The target is a RanBP2-type domain-containing protein from Fusarium.

Target sequence: MSEMEGVVATQAVVAMDITEPDPHESRDENKPAFDIKKPKPTIQIRDNLLYWKCNQTLHDGSVCGSYNELDFKQCKDCKSRRGIGDDGTDAYGTKIAKIVFVNNKNGEELWQYASEE

Starting binder sequence: DERIGEAVARAMREYDVGDFESNEDYVEYVIEKLREAGGLDSDIRRDLRKMQRAYKNPYELKYAILEMIKELFGSEEVEELIEELEEAAN

Backbone model:
């Protein structure tokens, strides 16, 4: 991929670079392909989780991509409610979490952070 | 209902996500097992389809599904699967 590091050059380049696939050479071939140990999902909102990025698909097939303040659960642009697959970011737009699940009965959002605190 | 979680967890042990040719096939299998156990509704089906689209990596998809089932139904079997997956990821 050419390095079109755009204005929103999150610390991670595009998400497709998050694969870190160096498998254990000595284990067996059916080992799951997890690359990085991640913290357990939690309902906890960390102090640096300040925005969220809407990843919902629009009617024309494109991804919304809007950044929204964490206090607002409806995307300002596409009006989708925050949910599965949307990203959480810090003040700089760096992806630090992803919503795994939203329990519809109580509205609790289960976030998986990319790393330990 | 923990019996639903147990039944689905046993099904997910029988065929792992890697046994399927695609994430779509895996999600169809999970949907079917949830329906057989009596735990499927339209919200769960929709959420599984969203997870299918949100996760390219099949084991990340499996993890998200297990966390959903744990939150909705609970069960020691589901928690054991989650722990096994976490250990395999180091």
């Amino acid at each position: 991929m050419s390095e079109m590091e755009g204005v929103v050059a999150t610390q991670a380049v595009v998400a497709m670079d998050i694969t870190e696939p160096d498998p254990h050479e000595s284990r067996d071939e059916n080992k799951p392909a997890f690359d990085i140990k991640k913290p357990k999902p939690t309902i906890q909102i960390r102090d640096n989780l300040l925005y969220w990025k809407c990843n919902q698909t629009l009617h024309d097939g494109s991804v919304c991509g809007s950044y929204n303040e964490l206090d607002f659960k409806q995307c300002k642009d596409c009006k989708s409610r925050r949910g599965i697959g949307d990203d959480g970011t810090d003040a700089y737009g760096t992806k630090i979490a992803k919503i795994v699940f939203v329990n519809n009965k109580n509205g609790e959002e289960l976030w998986q952070y990319a790393s330990e605190e | 209902d923990e019996r639903i979680g147990e039944a689905v967890a046993r099904a997910m042990r029988e065929y792992d996500v890697g046994d399927f040719e695609s994430n779509e096939d895996y999600v169809e299998y999970v949907i079917e097992k949830l329906r057989e156990a009596g735990g499927l509704d339209s919200d769960i089906r929709r959420d599984l389809r969203k997870m299918q689209r949100a996760y390219k990596n099949p084991y990340e998809l499996k993890y998200a599904i297990l966390e959903m089932i744990k939150e909705l139904f609970g069960s020691e079997e589901v928690e054991e699967l989650i722990e096994e997956l976490e250990e395999a990821a180091n």

All structures and outcomes here are computed predictions, not measurements.

The first candidate put tyrosine in place of the binder's Arg46 and methionine in place of its Tyr63. Under these mutations, interaction with the target was predicted to be strongly disfavoured, with no reliable binding arrangement. Arg46 had only grazed the target's Asn104, whereas Tyr63 had rested on its Pro41. Aromatic rings stack well on proline, so losing that ring may have mattered, although the mutations were not tested separately.

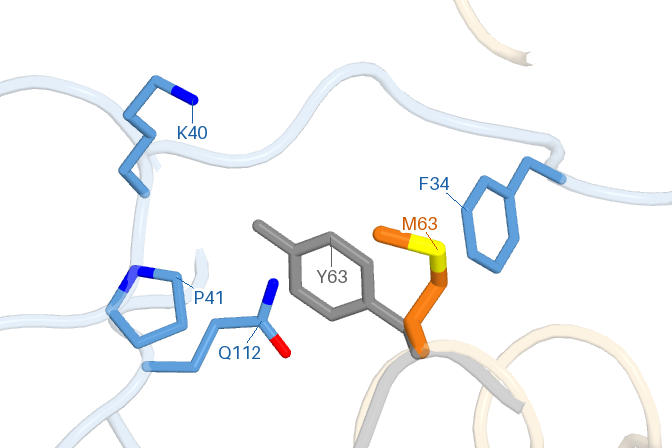
Methionine in place of Tyr63, overlaid on the earlier pose near the target's Lys40 and Pro41, with the old side chain gray, the new one orange and target residues blue. Dashes in these pictures mark polar contacts in a single prediction; a bond that most other predictions lack is treated as absent in the text.

With glycine in place of the binder's Asp16, the predicted interface score fell far below that of the current lead, still the starting design. No dependable pose emerged. This loop residue had made no steady contact with the target, so the contacts did not explain the drop.

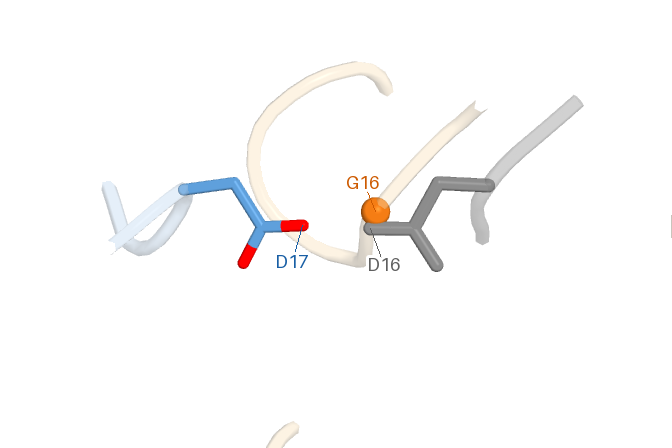
Glycine in place of Asp16, with the target's Asp17.

The binder was next altered by histidine in place of Met51 and isoleucine in place of Leu85. Its modelled grip loosened greatly, and its placement became uncertain. Met51 had lain against the target's Ile84 and Phe101, and Leu85 against its Phe34. A polar ring or a differently branched side chain could each have spoiled this hydrophobic fit.

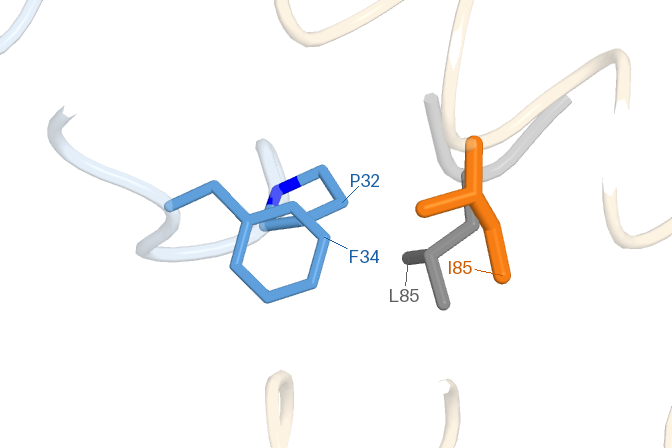
Isoleucine in place of Leu85, overlaid on the earlier pose near the target's Pro32 and Phe34.

A candidate with tyrosine in place of Glu86 was predicted to engage the target far less strongly than the current lead, without a convincing pose. Glu86 had formed a salt bridge with the target's Lys40. Neutral tyrosine could not supply that pairing, which suggested that the negative charge mattered.

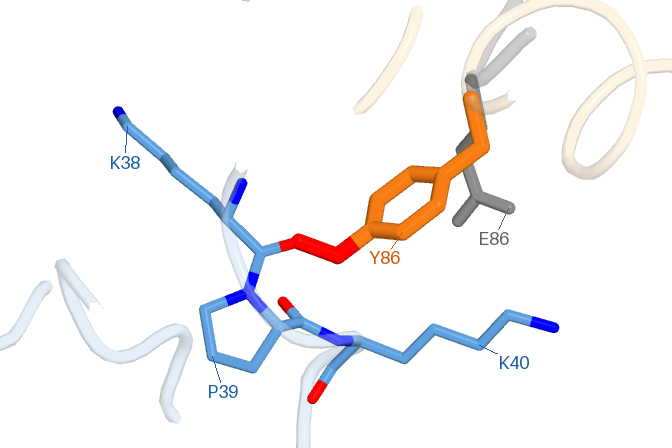
Tyrosine in place of Glu86, with the target's Lys38, Pro39 and Lys40.

Under leucine in place of Asn90, predicted binding was essentially unaffected. The binder's terminal asparagine had only brushed the target's Lys31 and Lys37, and leucine found no steady partner. Binder Tyr59 also left the target's Pro32, at no evident cost. The mutation was not kept.

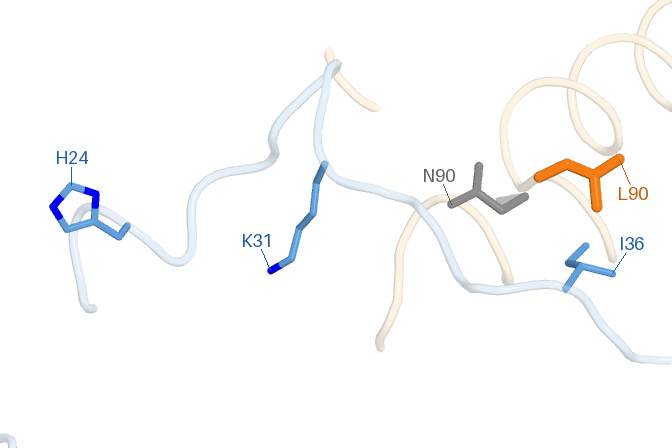
Leucine in place of Asn90, with the target's His24, Lys31 and Ile36.

For valine in place of Met51, the computed score was far worse than the current lead's, and no trustworthy pose remained. Valine is hydrophobic but short, and it fits helices less comfortably than methionine. It probably could not reach across the target's Ile84 and Phe101.

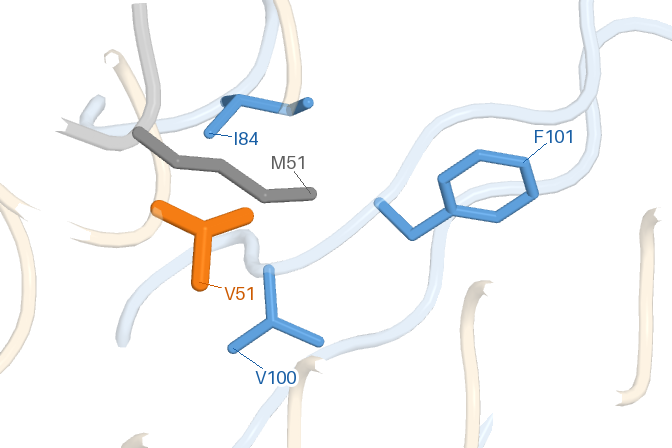
Valine in place of Met51, with the target's Ile84, Val100 and Phe101.

Another candidate carried methionine in place of Glu71. Its predicted grip tightened greatly, and it became the current lead. Glutamate had touched only the target's Phe101, while methionine also reached its Asn103 and Glu108. The pose shifted, bringing binder Asp47 against Phe101 too. A flexible, uncharged side chain plausibly suited this aromatic surface better, and it removed a negative charge near the target's Glu108.

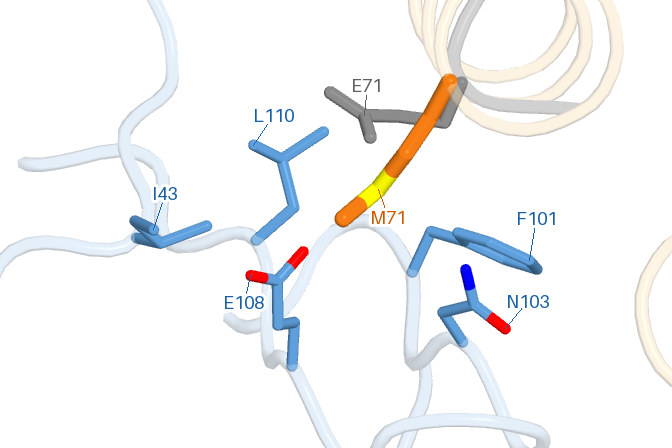
Methionine in place of Glu71, with the target's Phe101, Asn103, Glu108 and Leu110.

With glutamine in place of Tyr59 and lysine in place of Leu85, the binder was expected to engage less strongly than the current lead. In that lead, Tyr59 lay on the target's Lys31 and Leu85 on its Ile36. Glutamine held no steady contact, lysine scarcely reached Ile36, and binder Tyr63 left the target's Pro41 as the pose moved. Either polar substitution could have weakened the packing.

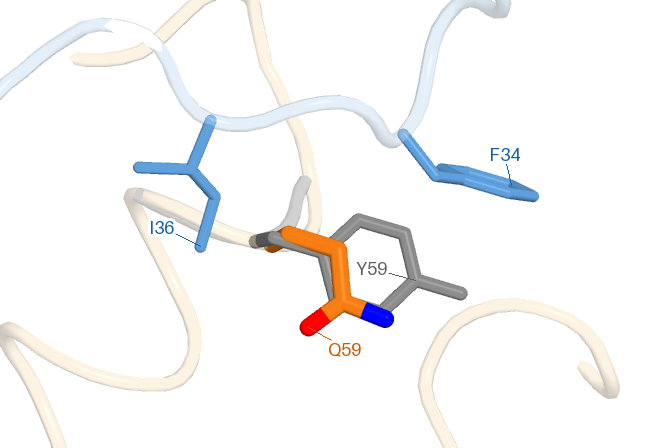
Glutamine in place of Tyr59 near the target's Phe34 and Ile36, with the old binder overlaid on the new pose.

Serine in place of Gly18 left the modelled interaction about the same and was not adopted. This loop glycine had barely met the target's Arg27, and serine made no lasting contact, so there seemed little to lose.

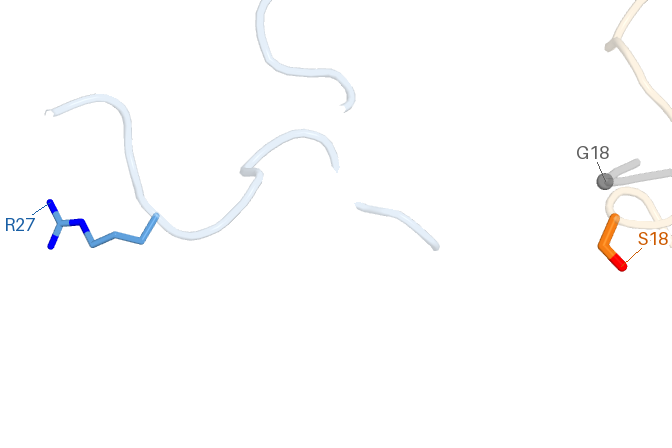
Serine in place of Gly18, with the target's Arg27.

For leucine in place of Asn57 together with lysine in place of Glu86, the predicted score dropped far below the current lead's, and the pose became unreliable. Asn57 had only skimmed the target's Ala33, but Glu86 had touched its Ile36 and paired with its Lys40. The charge reversal was the likelier cause, since it would set lysine against lysine, and tyrosine alone had already fared badly there.

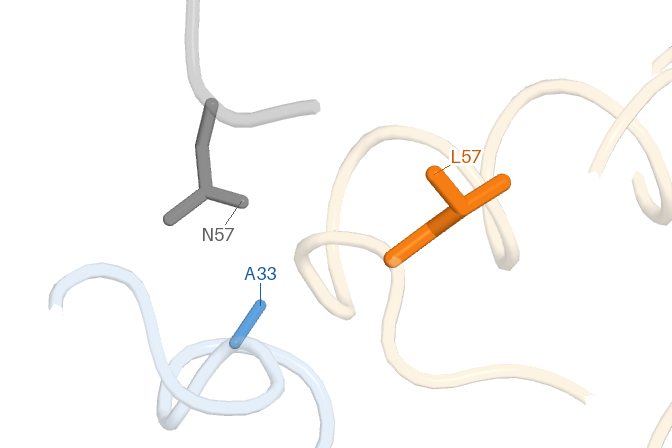
Leucine in place of Asn57, overlaid on the earlier pose near the target's Ala33.

The binder was then given glycine in place of Asp16 and tryptophan in place of Glu67. Its modelled grip tightened, and both mutations passed into the current lead alongside Met71. Tryptophan kept glutamate's contact with the target's Pro41 and added its Leu110, while binder Asp47 left the target's Phe101. Position 16 still had no steady partner. The broad ring spanning two nonpolar residues was the more plausible source of the gain, especially as glycine alone had hurt the starting design, but tryptophan was never tested alone.

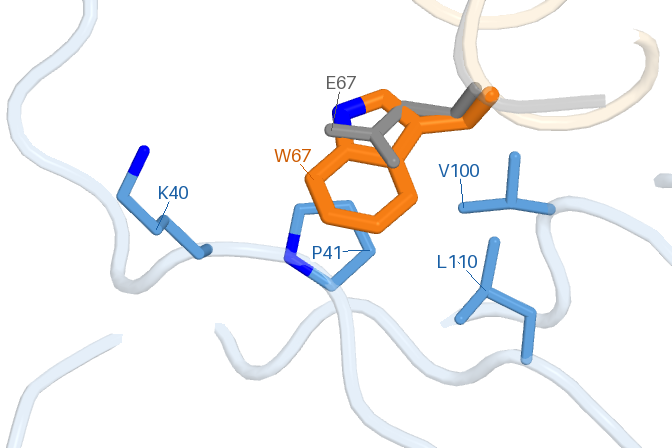
Tryptophan in place of Glu67, with the target's Lys40, Pro41, Val100 and Leu110.

A candidate with phenylalanine in place of Tyr55 and methionine in place of Lys62 was predicted to engage about as strongly as the current lead, and was set aside. Phenylalanine kept tyrosine's contact with the target's Lys98 and added its Val100, while neither residue at 62 held a contact. The hydroxyl appeared dispensable, and the extra contact brought no clear benefit.

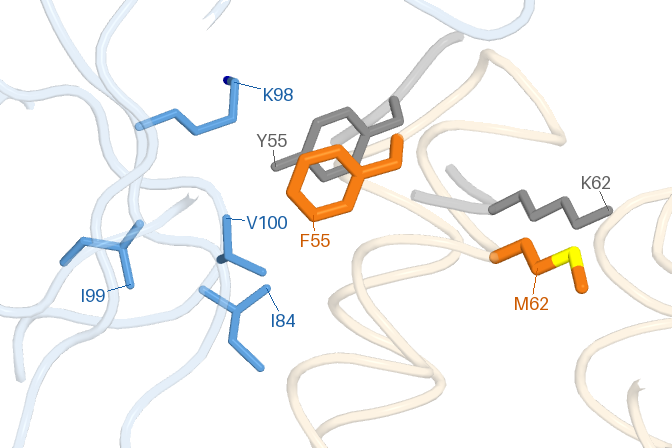
Phenylalanine in place of Tyr55 and methionine in place of Lys62, with the target's Ile84, Lys98, Ile99 and Val100.

Under alanine in place of Asp19, computed binding was largely unaffected, and the current lead stayed. The pose shifted, but this loop position had no steady target contact before or after.

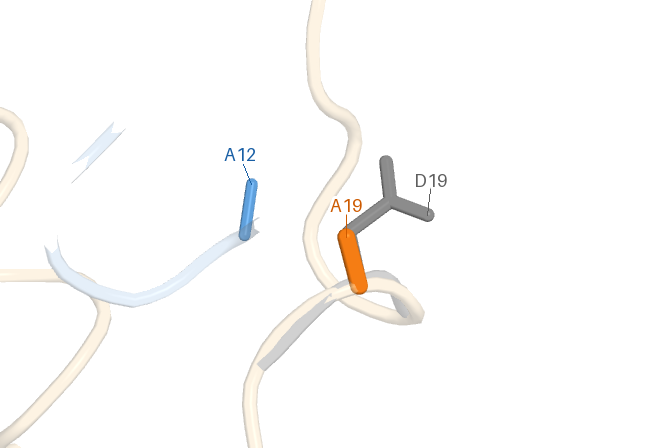
Alanine in place of Asp19 near the target's Ala12, with the old binder overlaid on the new pose.

For glutamine in place of Met51, the predicted score was worse than the current lead's. Glutamine gave up the target's Ile84 and Phe101 and barely reached its Phe34. As the binder moved, its Asp47 and Lys50 left the target's Ile84, and its Tyr55 traded the target's Lys98 for Pro32. New contacts, a salt bridge from binder Lys50 to target Glu29 and packing of binder Ala54 on target Asn30, did not compensate. Length without hydrophobicity was apparently not enough.

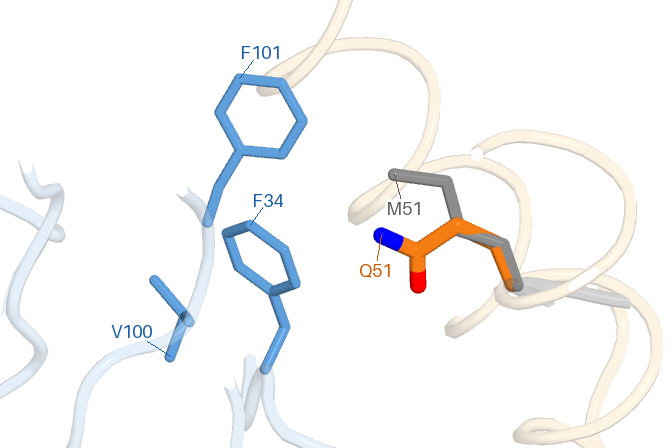
Glutamine in place of Met51 near the target's Phe34, Val100 and Phe101, with the old binder overlaid on the new pose.

The binder next received leucine in place of Tyr63 and isoleucine in place of Ala64. Its predicted grip loosened sharply. Isoleucine settled on the target's Val100, which alanine had only grazed, but leucine lost its Pro41, and binder Leu85 left the target's Phe34 as the pose shifted. Either the missing ring or added bulk at 64 could have been responsible.

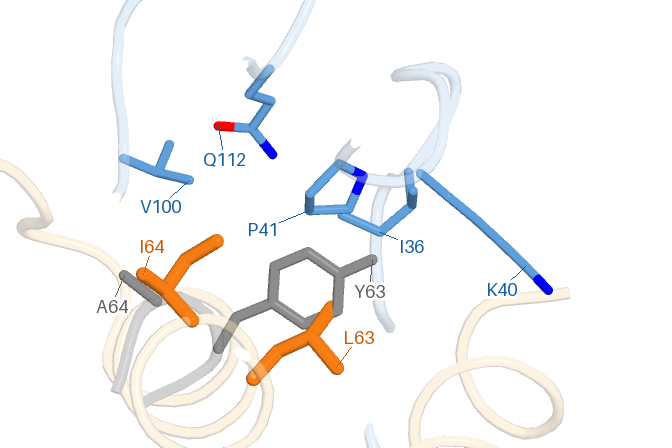
Leucine in place of Tyr63 and isoleucine in place of Ala64, with the target's Ile36, Pro41 and Val100.

With asparagine in place of Gly18 and lysine in place of Asp47, the binder was expected to engage far less strongly than the current lead. Position 18 remained without a steady partner, while lysine kept aspartate's contact with the target's Ile84 and added its Phe101. These contacts did not account for the decline, and neither mutation was isolated.

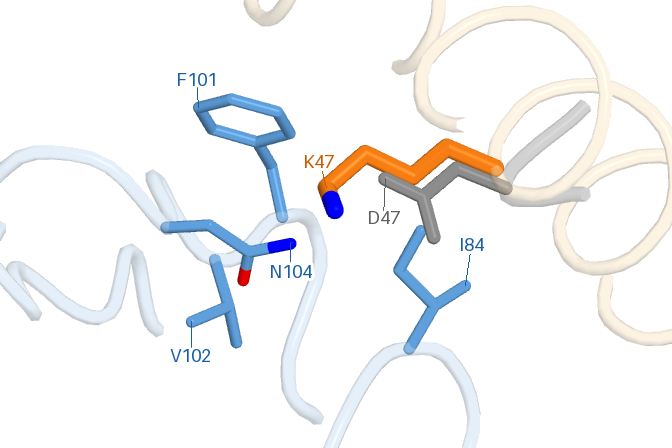
Lysine in place of Asp47, with the target's Ile84, Phe101, Val102 and Asn104.

Under leucine in place of Met51 and threonine in place of Tyr59, interaction was predicted to be strongly disfavoured. The binder adopted a different pose, in which leucine lost the target's Ile84 and Phe101. Threonine only brushed the target's Ile36, whereas tyrosine had covered its Pro32 and Ala33. Either loss could have unseated the binder.

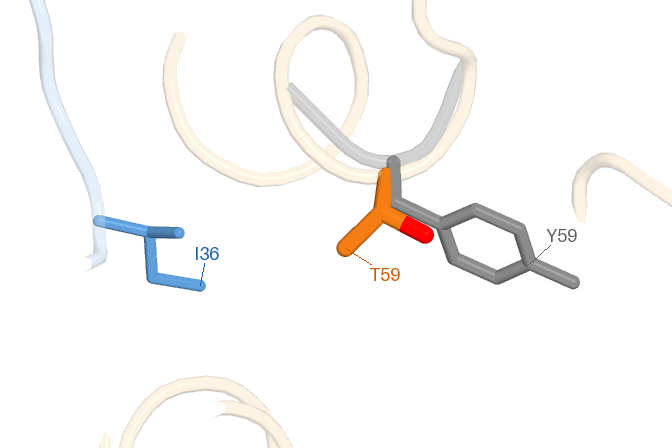
Threonine in place of Tyr59 near the target's Ile36, with the old binder overlaid on the new pose.

Serine in place of Gly18, now tried alongside Gly16 and Trp67, gave a predicted score about equal to the current lead's and was not kept. Glycine had no steady contact, and serine barely met the target's Asp28 in a shifted pose, again suggesting a peripheral position.

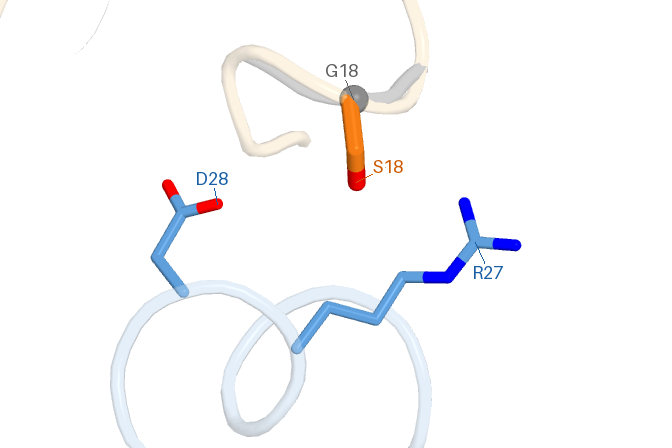
Serine in place of Gly18 near the target's Arg27 and Asp28, with the old binder overlaid on the new pose.

The best design therefore carried glycine in place of Asp16, tryptophan in place of Glu67 and methionine in place of Glu71. It was predicted to bind far better than the starting design, with a confidently modelled interface.

Final binder sequence: DERIGEAVARAMREYGVGDFESNEDYVEYVIEKLREAGGLDSDIRRDLRKMQRAYKNPYELKYAILWMIKMLFGSEEVEELIEELEEAAN

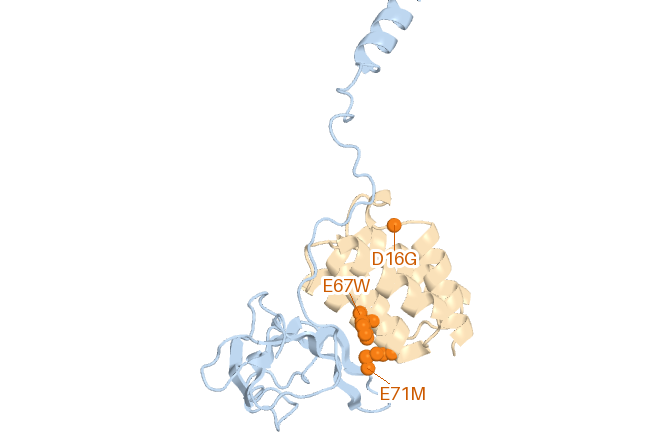
The final complex, with the target pale blue, the binder pale orange and the mutated side chains as orange spheres.

Overall, the predictions favoured long, nonpolar side chains over the target's strand residues Phe101 and Leu110. The binder supplied Met51, Met68, Met71 and Leu72 around Phe101, with Met51 also covering the target's Ile84. Methionine at 71 gave the clearest gain, and every candidate that replaced Met51 fared worse. Less certainly, because those mutations came in pairs, the models preferred aromatic binder residues at 63 and 67 against the target's Pro41, an aromatic at 59 by its Pro32 and Ala33, and leucine at 85 on its Phe34. They also favoured an acid at binder position 86 facing the target's Lys40.

The predictions argued against short or polar residues at binder position 51, loss of the charge at 86, and glutamate at 71. Changes confined to the binder's loosely attached positions 18, 19 and 90 offered nothing, and an added contact did not by itself mean better predicted binding.